Designing a minibinder against RusA

The target is the crossover junction endodeoxyribonuclease RusA from Actinomycetes, possibly a single domain of it.

Target sequence: MTAILLGCDIPAAIICADVATGVAEPAITITVHGLPAPQGSKRHVGRGIMVESSAKVKPWRTDVKHAALAIVEALPDWTVLDGPLAVAMTFTFDRPKGHYRTGRNAHLLRETAPTRPAGMPDLSKLVRSTEDALTGVVWKDDARVVEYVRLGKWYAETDADDVLSVPGCVIHVWPLDEAVNTR

The starting design is a 68-residue minibinder: QIEEYAEVYEEAYRLYRLLGRKLEGAEEEIQQAFRSLIVAAAKGDPDEEAEFRKLLRVNERLREAYEQ

Backbone model:
Amino acid sequence: MTAILLGCDIPAAIICADVATGVAEPAITITVHGLPAPQGSKRHVGRGIMVESSAKVKPWRTDVKHAALAIVEALPDWTVLDGPLAVAMTFTFDRPKGHYRTGRNAHLLRETAPTRPAGMPDLSKLVRSTEDALTGVVWKDDARVVEYVRLGKWYAETDADDVLSVPGCVIHVWPLDEAVNTR
Amino acid sequence: QIEEYAEVYEEAYRLYRLLGRKLEGAEEEIQQAFRSLIVAAAKGDPDEEAEFRKLLRVNERLREAYEQ
Repeated sequence: MTAILLGCDIPAAIICADVATGVAEPAITITVHGLPAPQGSKRHVGRGIMVESSAKVKPWRTDVKHAALAIVEALPDWTVLDGPLAVAMTFTFDRPKGHYRTGRNAHLLRETAPTRPAGMPDLSKLVRSTEDALTGVVWKDDARVVEYVRLGKWYAETDADDVLSVPGCVIHVWPLDEAVNTR
Repeated sequence: QIEEYAEVYEEAYRLYRLLGRKLEGAEEEIQQAFRSLIVAAAKGDPDEEAEFRKLLRVNERLREAYEQ
């Protein structure tokens, strides 16, 4: 029972140990290009009015949605995933200009440049905004996500799995075992 | 097709970096051009080719600026 047509037979169930170790191939992989943005915390501006604290979340969710649509619409028998799922998301950010030296050495990092983006936006809020955009396109409901295999924030061009050369996110999705008596 | 669009986008971003990230508005222009293209591609919009040419023009402007 193959949930996704990716040019190979994928078992209807992928055991959790194989997914956690990276042995199993995901049923779908989506590469999103754009500036990742968090699900915003609301801020009170008076008279009970709340505003989105991240002005960029709407463009990011648009980027995610349309990258996902481009992939699934290219698959002739795609149907949204409705069983339990494992997910990985690797977010890539460009380094700010201040991480680099100046002048003829502007291609070199300063010795003090951080190795990882350990500031805002929060990883959990990036995951939330990205899941919102995938709902109804990749999976029926984000409640189907029962396991995160790997979640991370990285600077571009770091030599690590799923890190992009430009801002974005790589998303992998694995269907997991359903109950023996599935109805 | 999506891979080709991504390659042009990535090249535009590399040129932006090579220009020292100094061109005000360039990053946003790259992002908006790519977003419009991907939206058109996802919809099967007849303007998809025109949107791709817009991204190519952004790339060419950045390349010309870099080569100066």

Every structure and effect described here is computed, not measured, and comes from a prediction of the binder–target interface.

The binder's first helix lays Y9, E10 and Y13 across the target's H33 and V166, while binder R17 and R21 form salt bridges with target D94. On the second helix, Q31 and F34 meet target residues 33 to 35, R35 pairs with target D63, and I38, V39 and A42 rest against target H66. All mutations are in the binder, and each trial is compared with the current lead, initially this design.

Trial 1. What do A6L and R35F, one in each helix, do together?

Result: Predicted affinity decreases sharply. A6 only grazes target H33, while R35 lies against target P59 and T62 and pairs with D63. The variant has no reliable pose. Phenylalanine cannot form that salt bridge and leucine may crowd H33, but their effects cannot be separated.

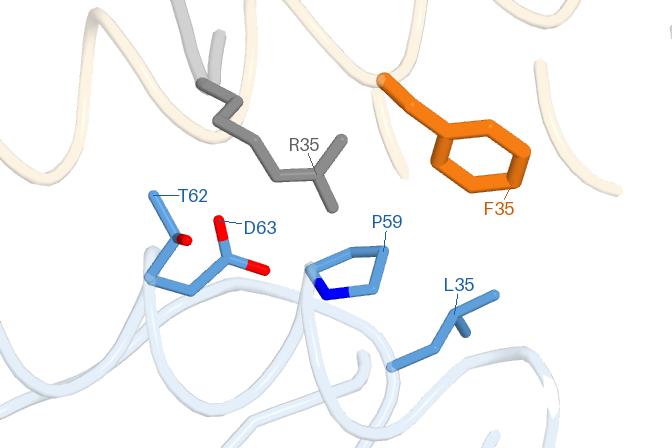
R35F overlaid on the earlier pose near target P59, T62 and D63, with the old side chain gray, the new one orange and target residues blue. Dashes in these pictures mark polar contacts in a single prediction; the text goes by what most predictions agree on, which may be fewer bonds.

Trial 2. How about Y9F in the first helix with Q31L in the second?

Result: The pair is expected to help greatly, and both mutations enter the current lead. F9 keeps the tyrosine's contacts with target H33 and V166, L31 keeps the glutamine's with target G34 and L35, and binder A42 now reaches target A70. Both mutations remove polar groups, which plausibly suits these largely nonpolar contacts, though neither can take the credit alone.

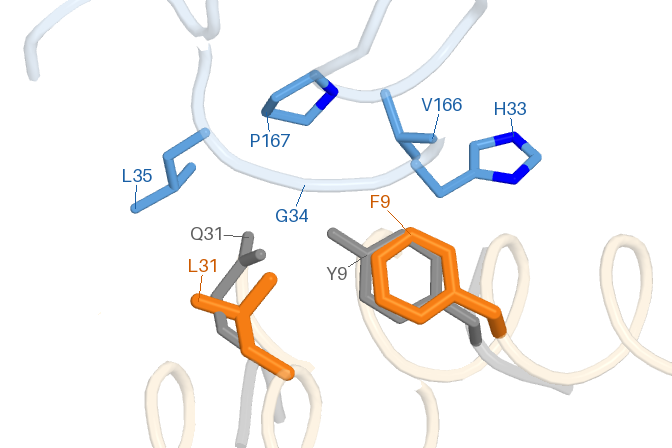
Y9F and Q31L with target H33, G34, L35 and V166.

Trial 3. What happens when E10D shortens an acid in the first helix?

Result: This is expected to be a far weaker binder. E10 hydrogen-bonds to target H33 and touches V166; with D10, the binder cannot be placed reliably. The charge is unchanged, so shorter reach or aspartate's poorer fit in helices may be responsible.

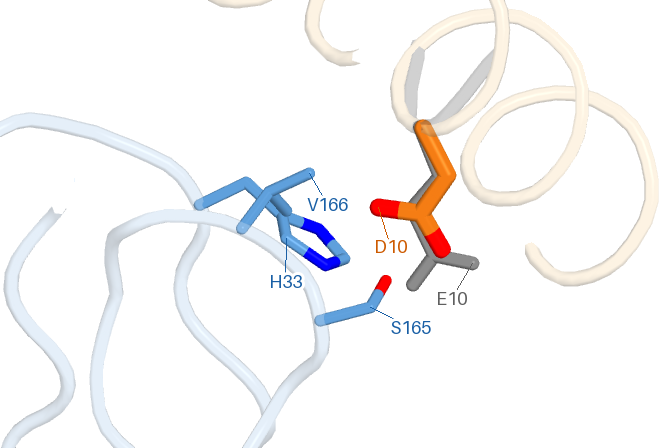
E10D overlaid on the earlier pose near target H33, S165 and V166.

Trial 4. What does F34V do in the second helix?

Result: It is expected to hurt badly. F34 rests against target H33, and the valine variant has no convincing pose. A short, branched side chain probably cannot replace a flat ring against histidine.

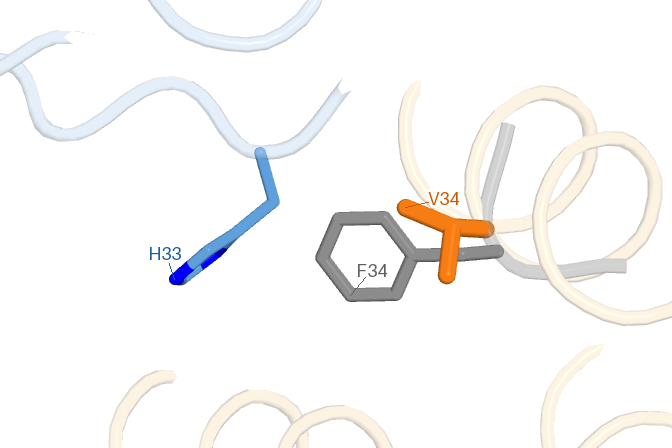
F34V overlaid on the earlier pose beside target H33.

Trial 5. And L31Y with R35E, a helical turn apart?

Result: Predicted affinity decreases steeply. L31 touches target G34 and L35, and binder R35 pairs with target D63; the variant's placement is uncertain. Glutamate would put like charges together, and tyrosine may be too bulky.

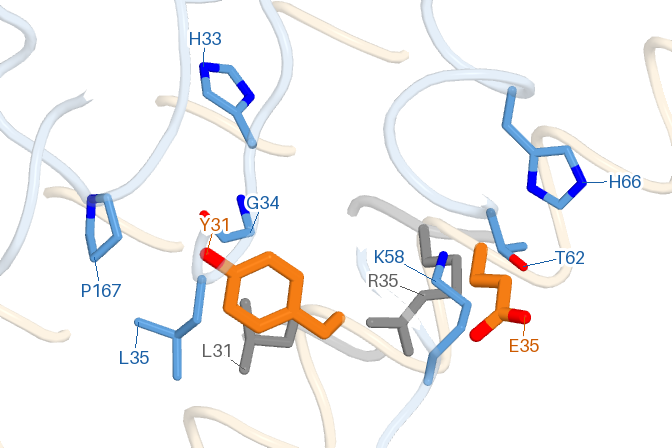
L31Y and R35E with target G34, L35, K58 and T62.

Trial 6. What if R14H and R35H put histidine in each helix?

Result: The variant is expected to be a much weaker binder. H14 loses the arginine's hydrogen bond to target S165. H35 touches target K58, T62 and D63, but trades the salt bridge for a hydrogen bond, and binder A42 leaves target L69 and A70. Shorter, mostly neutral histidine seems a poor substitute at one or both sites.

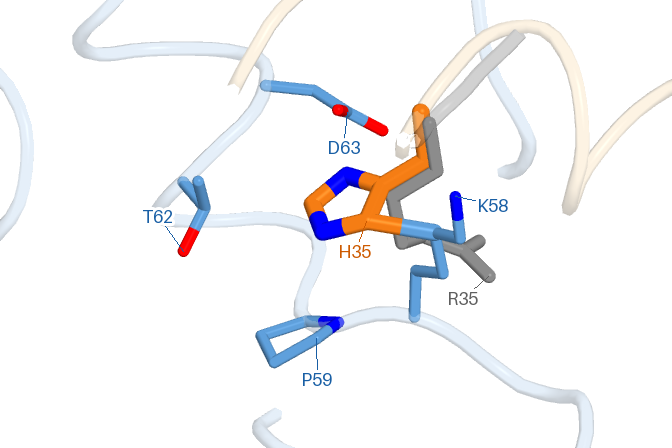
R35H near target K58, T62 and D63, with the old binder overlaid on the new pose.

Trial 7. How does E10D fare alongside R35A?

Result: The combination is expected to hurt severely. No dependable pose shows what replaces E10's bond to target H33 or R35's salt bridge to target D63. E10D is already very costly alone, so this says little about R35A.

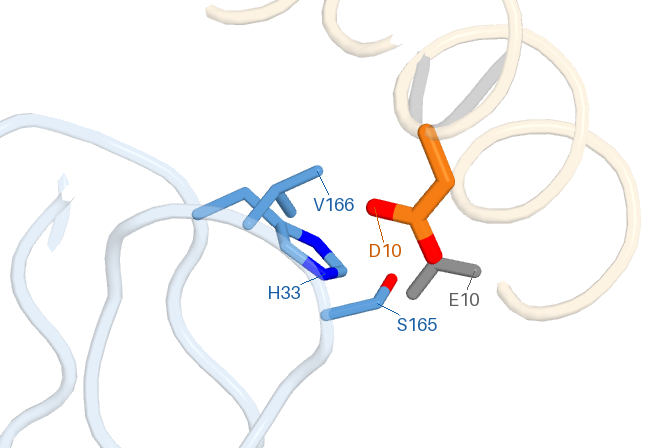
E10D overlaid on the earlier pose beside target H33 and V166.

Trial 8. What follows from R14E in the first helix and A42K in the second?

Result: Predicted affinity decreases by a wide margin. R14 bonds to target S165, and A42 sits against target H66, L69 and A70. The variant has no clear docking position. Reversing a charge near the target's acidic loops, or forcing lysine into alanine's space, could explain this.

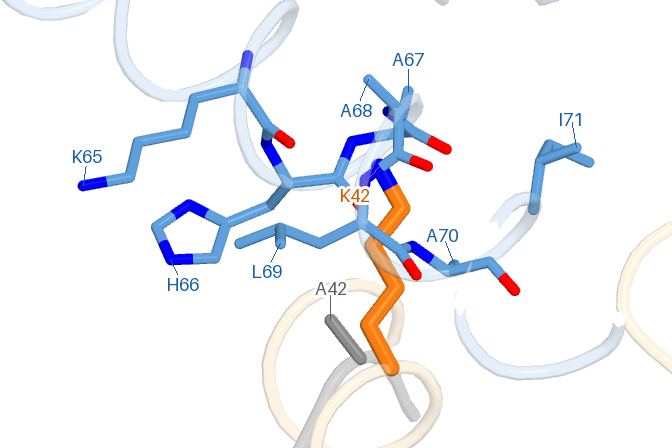
A42K overlaid on the earlier pose near target H66, L69 and A70.

Trial 9. What about L31Q, restoring the starting residue, with R35M?

Result: Expect a far weaker binder, with no trustworthy predicted pose. Glutamine returns a polar group to leucine's place by target G34 and L35, while methionine is long but lacks arginine's charge for target D63. Either could matter.

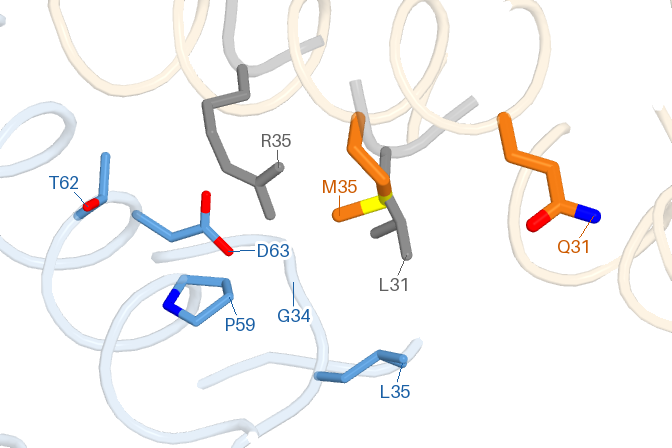
R35M and L31Q overlaid on the earlier pose near target G34, L35 and D63.

Trial 10. What do the neighboring second-helix mutations I38M and V39A do?

Result: Predicted affinity increases, and both join the current lead. I38 and V39 lie against target H66; afterwards A39 still does, while M38 only brushes H66, A67 and A70. Binder L31 loses target G34, and binder A42 loses target A70. The contacts do not explain the gain, though both new residues favor helices more than their β-branched predecessors.

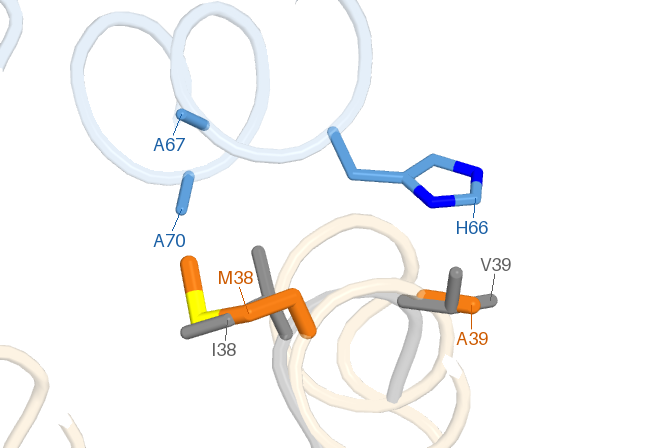
I38M and V39A with target H66, A67 and A70.

Trial 11. What does E24P do in the loop between these helices?

Result: It is expected to hurt greatly. E24 has no lasting target contact, yet the proline variant cannot be docked with confidence. Contacts offer no explanation; proline's rigid backbone may disturb the arrangement of the helices.

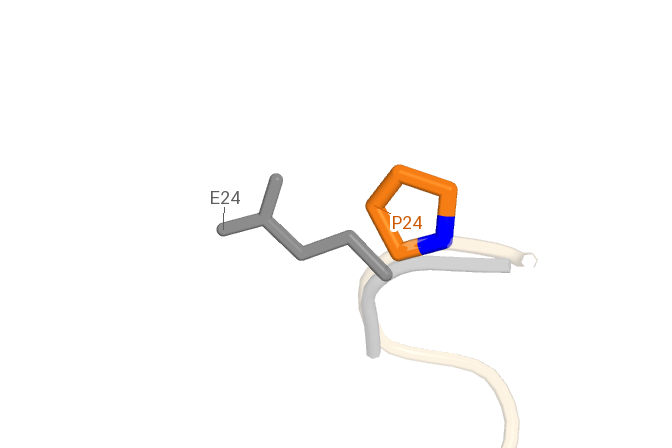
E24P overlaid on the earlier pose, with no target residue close enough to draw.

Trial 12. How do F34L and R35M fare side by side?

Result: A large decrease in predicted affinity follows, and the pose is unresolved. Both replacements are nonpolar, but leucine lacks the ring that meets target H33, and methionine cannot make the salt bridge to target D63.

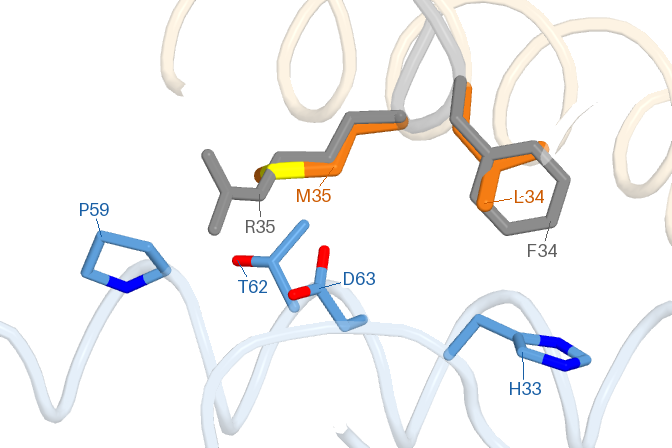
R35M and F34L overlaid on the earlier pose near target H33, T62 and D63.

Trial 13. What comes of I2R and F9Q in the first helix?

Result: This is expected to be a much weaker binder. R2 touches target A70 as isoleucine does. Q9 gains a hydrogen bond to target H33 but loses phenylalanine's contact with V166. Binder E10 and R14 also lose their hydrogen bonds to target H33 and S165, so the new bond apparently does not repay the losses.

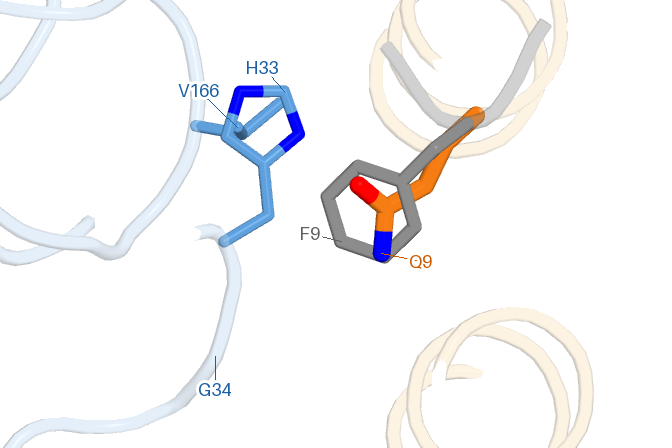
F9Q with target H33, G34 and V166.

Trial 14. And R17Y with F34D, one per helix?

Result: They are expected to hurt heavily, leaving no credible pose. R17 forms salt bridges with target D94 and E157 and bonds to the backbone of S165, a network tyrosine cannot reproduce. Aspartate also removes the ring beside target H33, so the cause is ambiguous.

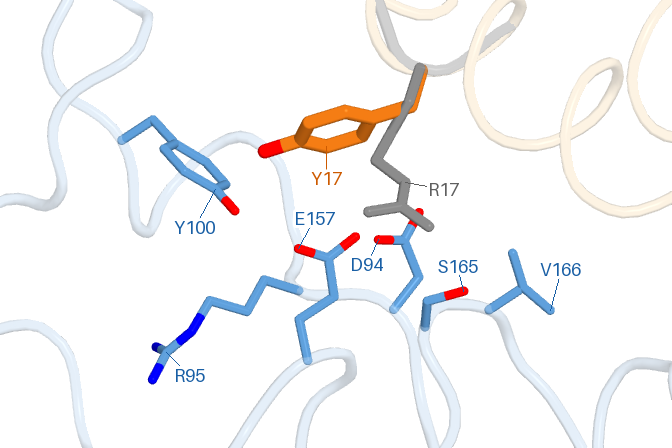
R17Y overlaid on the earlier pose near target D94, E157 and S165.

Trial 15. What does A6S do, adding a hydroxyl to the first helix?

Result: It is expected to help, and the variant becomes the current lead. Where alanine only grazes target H33, serine sits against it and forms a hydrogen bond. Binder E10 gives up its own bond to H33, and binder R35 regains target T62. A small polar group seems to suit this spot.

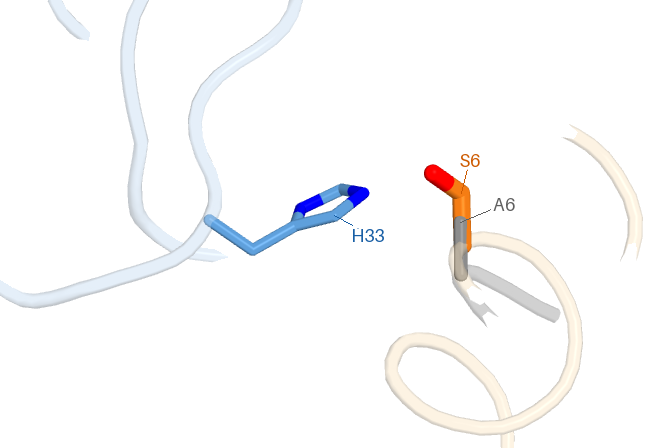
A6S beside target H33.

Trial 16. How about L31I and A39L in the second helix?

Result: Predicted affinity decreases. Position 31 still touches target L35 and position 39 still touches target H66, but binder R35 loses target T62. Altered branching or added bulk may shift the helix.

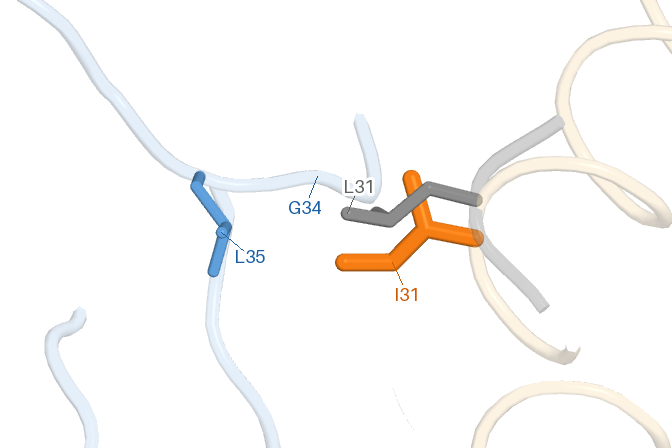
L31I with target G34 and L35.

Trial 17. What do E27R and F34H do to the same helix?

Result: Predicted affinity is about unchanged, and the current lead stays. Position 27 only skims target L35 either way, and H34 lies against target H33 as phenylalanine does. Binder Y13 gains a hydrogen bond to target D94, while R21 loses its salt bridge there and S6 packs less against H33. A flat ring may be what position 34 needs, although E27R could mask a cost.

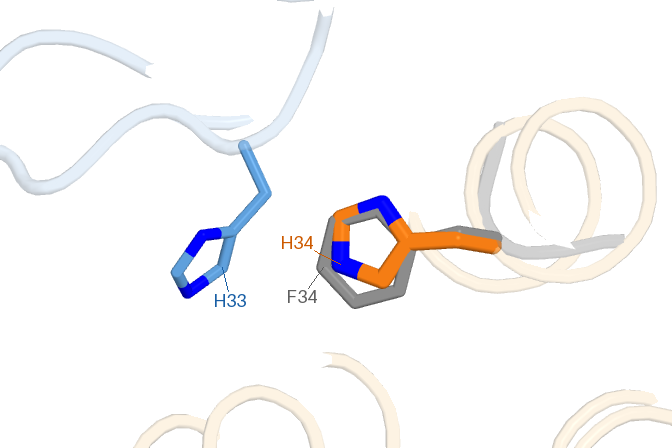
F34H beside target H33.

Trial 18. What happens with A39L and A42Y, a turn apart?

Result: The variant is expected to be a far weaker binder. Both alanines touch target H66, and A42 also meets L69. With the larger residues no reliable pose emerges, plausibly because they hold the binder away from this target helix.

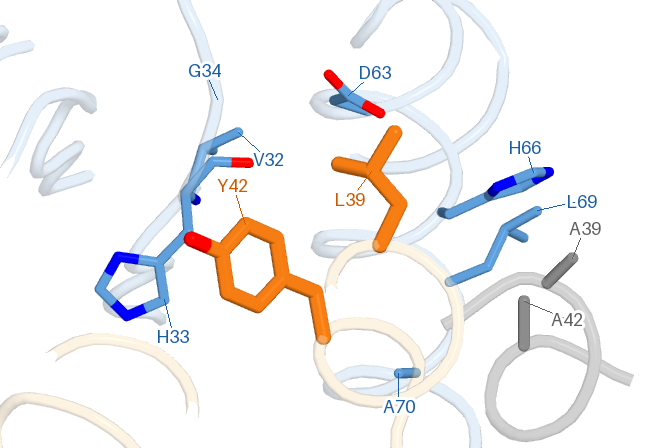
A42Y and A39L overlaid on the earlier pose near target H66, L69 and A70.

The best design overall comes from trial 15 and carries A6S, Y9F, Q31L, I38M and V39A. It has a confidently modelled interface and is expected to be a far stronger binder than the start.

Final sequence: QIEEYSEVFEEAYRLYRLLGRKLEGAEEEILQAFRSLMAAAAKGDPDEEAEFRKLLRVNERLREAYEQ

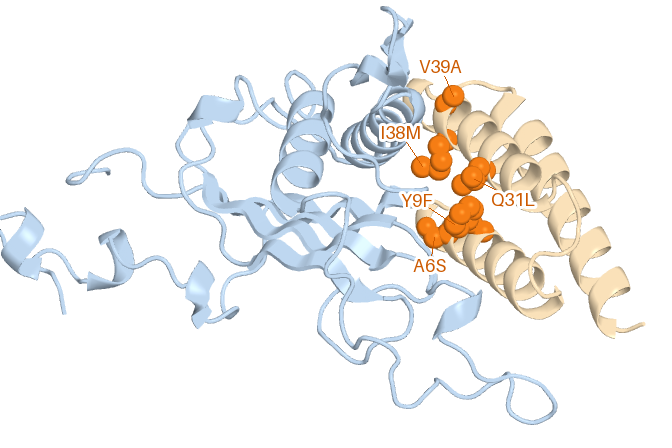
The final complex, with the target pale blue, the binder pale orange and the side chains that differ from the start as orange spheres.

What does this target want from a binder? Around its H33 and V166, the predictions favor serine at binder position 6, phenylalanine at 9, glutamate rather than aspartate at 10, and an aromatic ring at 34. Y13 covers target V166 and P167, and leucine at 31 suits target L35.

They also favor keeping the binder's arginines: R17 and R21 at target D94, R14 at S165, and R35 at D63. Every variant replacing R14, R17 or R35 has much lower predicted affinity, though each carries another mutation, and R21 is never mutated.

Against target H66 and L69, the predictions favor alanines at binder positions 39 and 42, alongside methionine at 38, again on evidence from paired mutations. They argue against bulk at 39 and 42, loss of the ring at 34 or the positive charge at 35, and proline at loop position 24.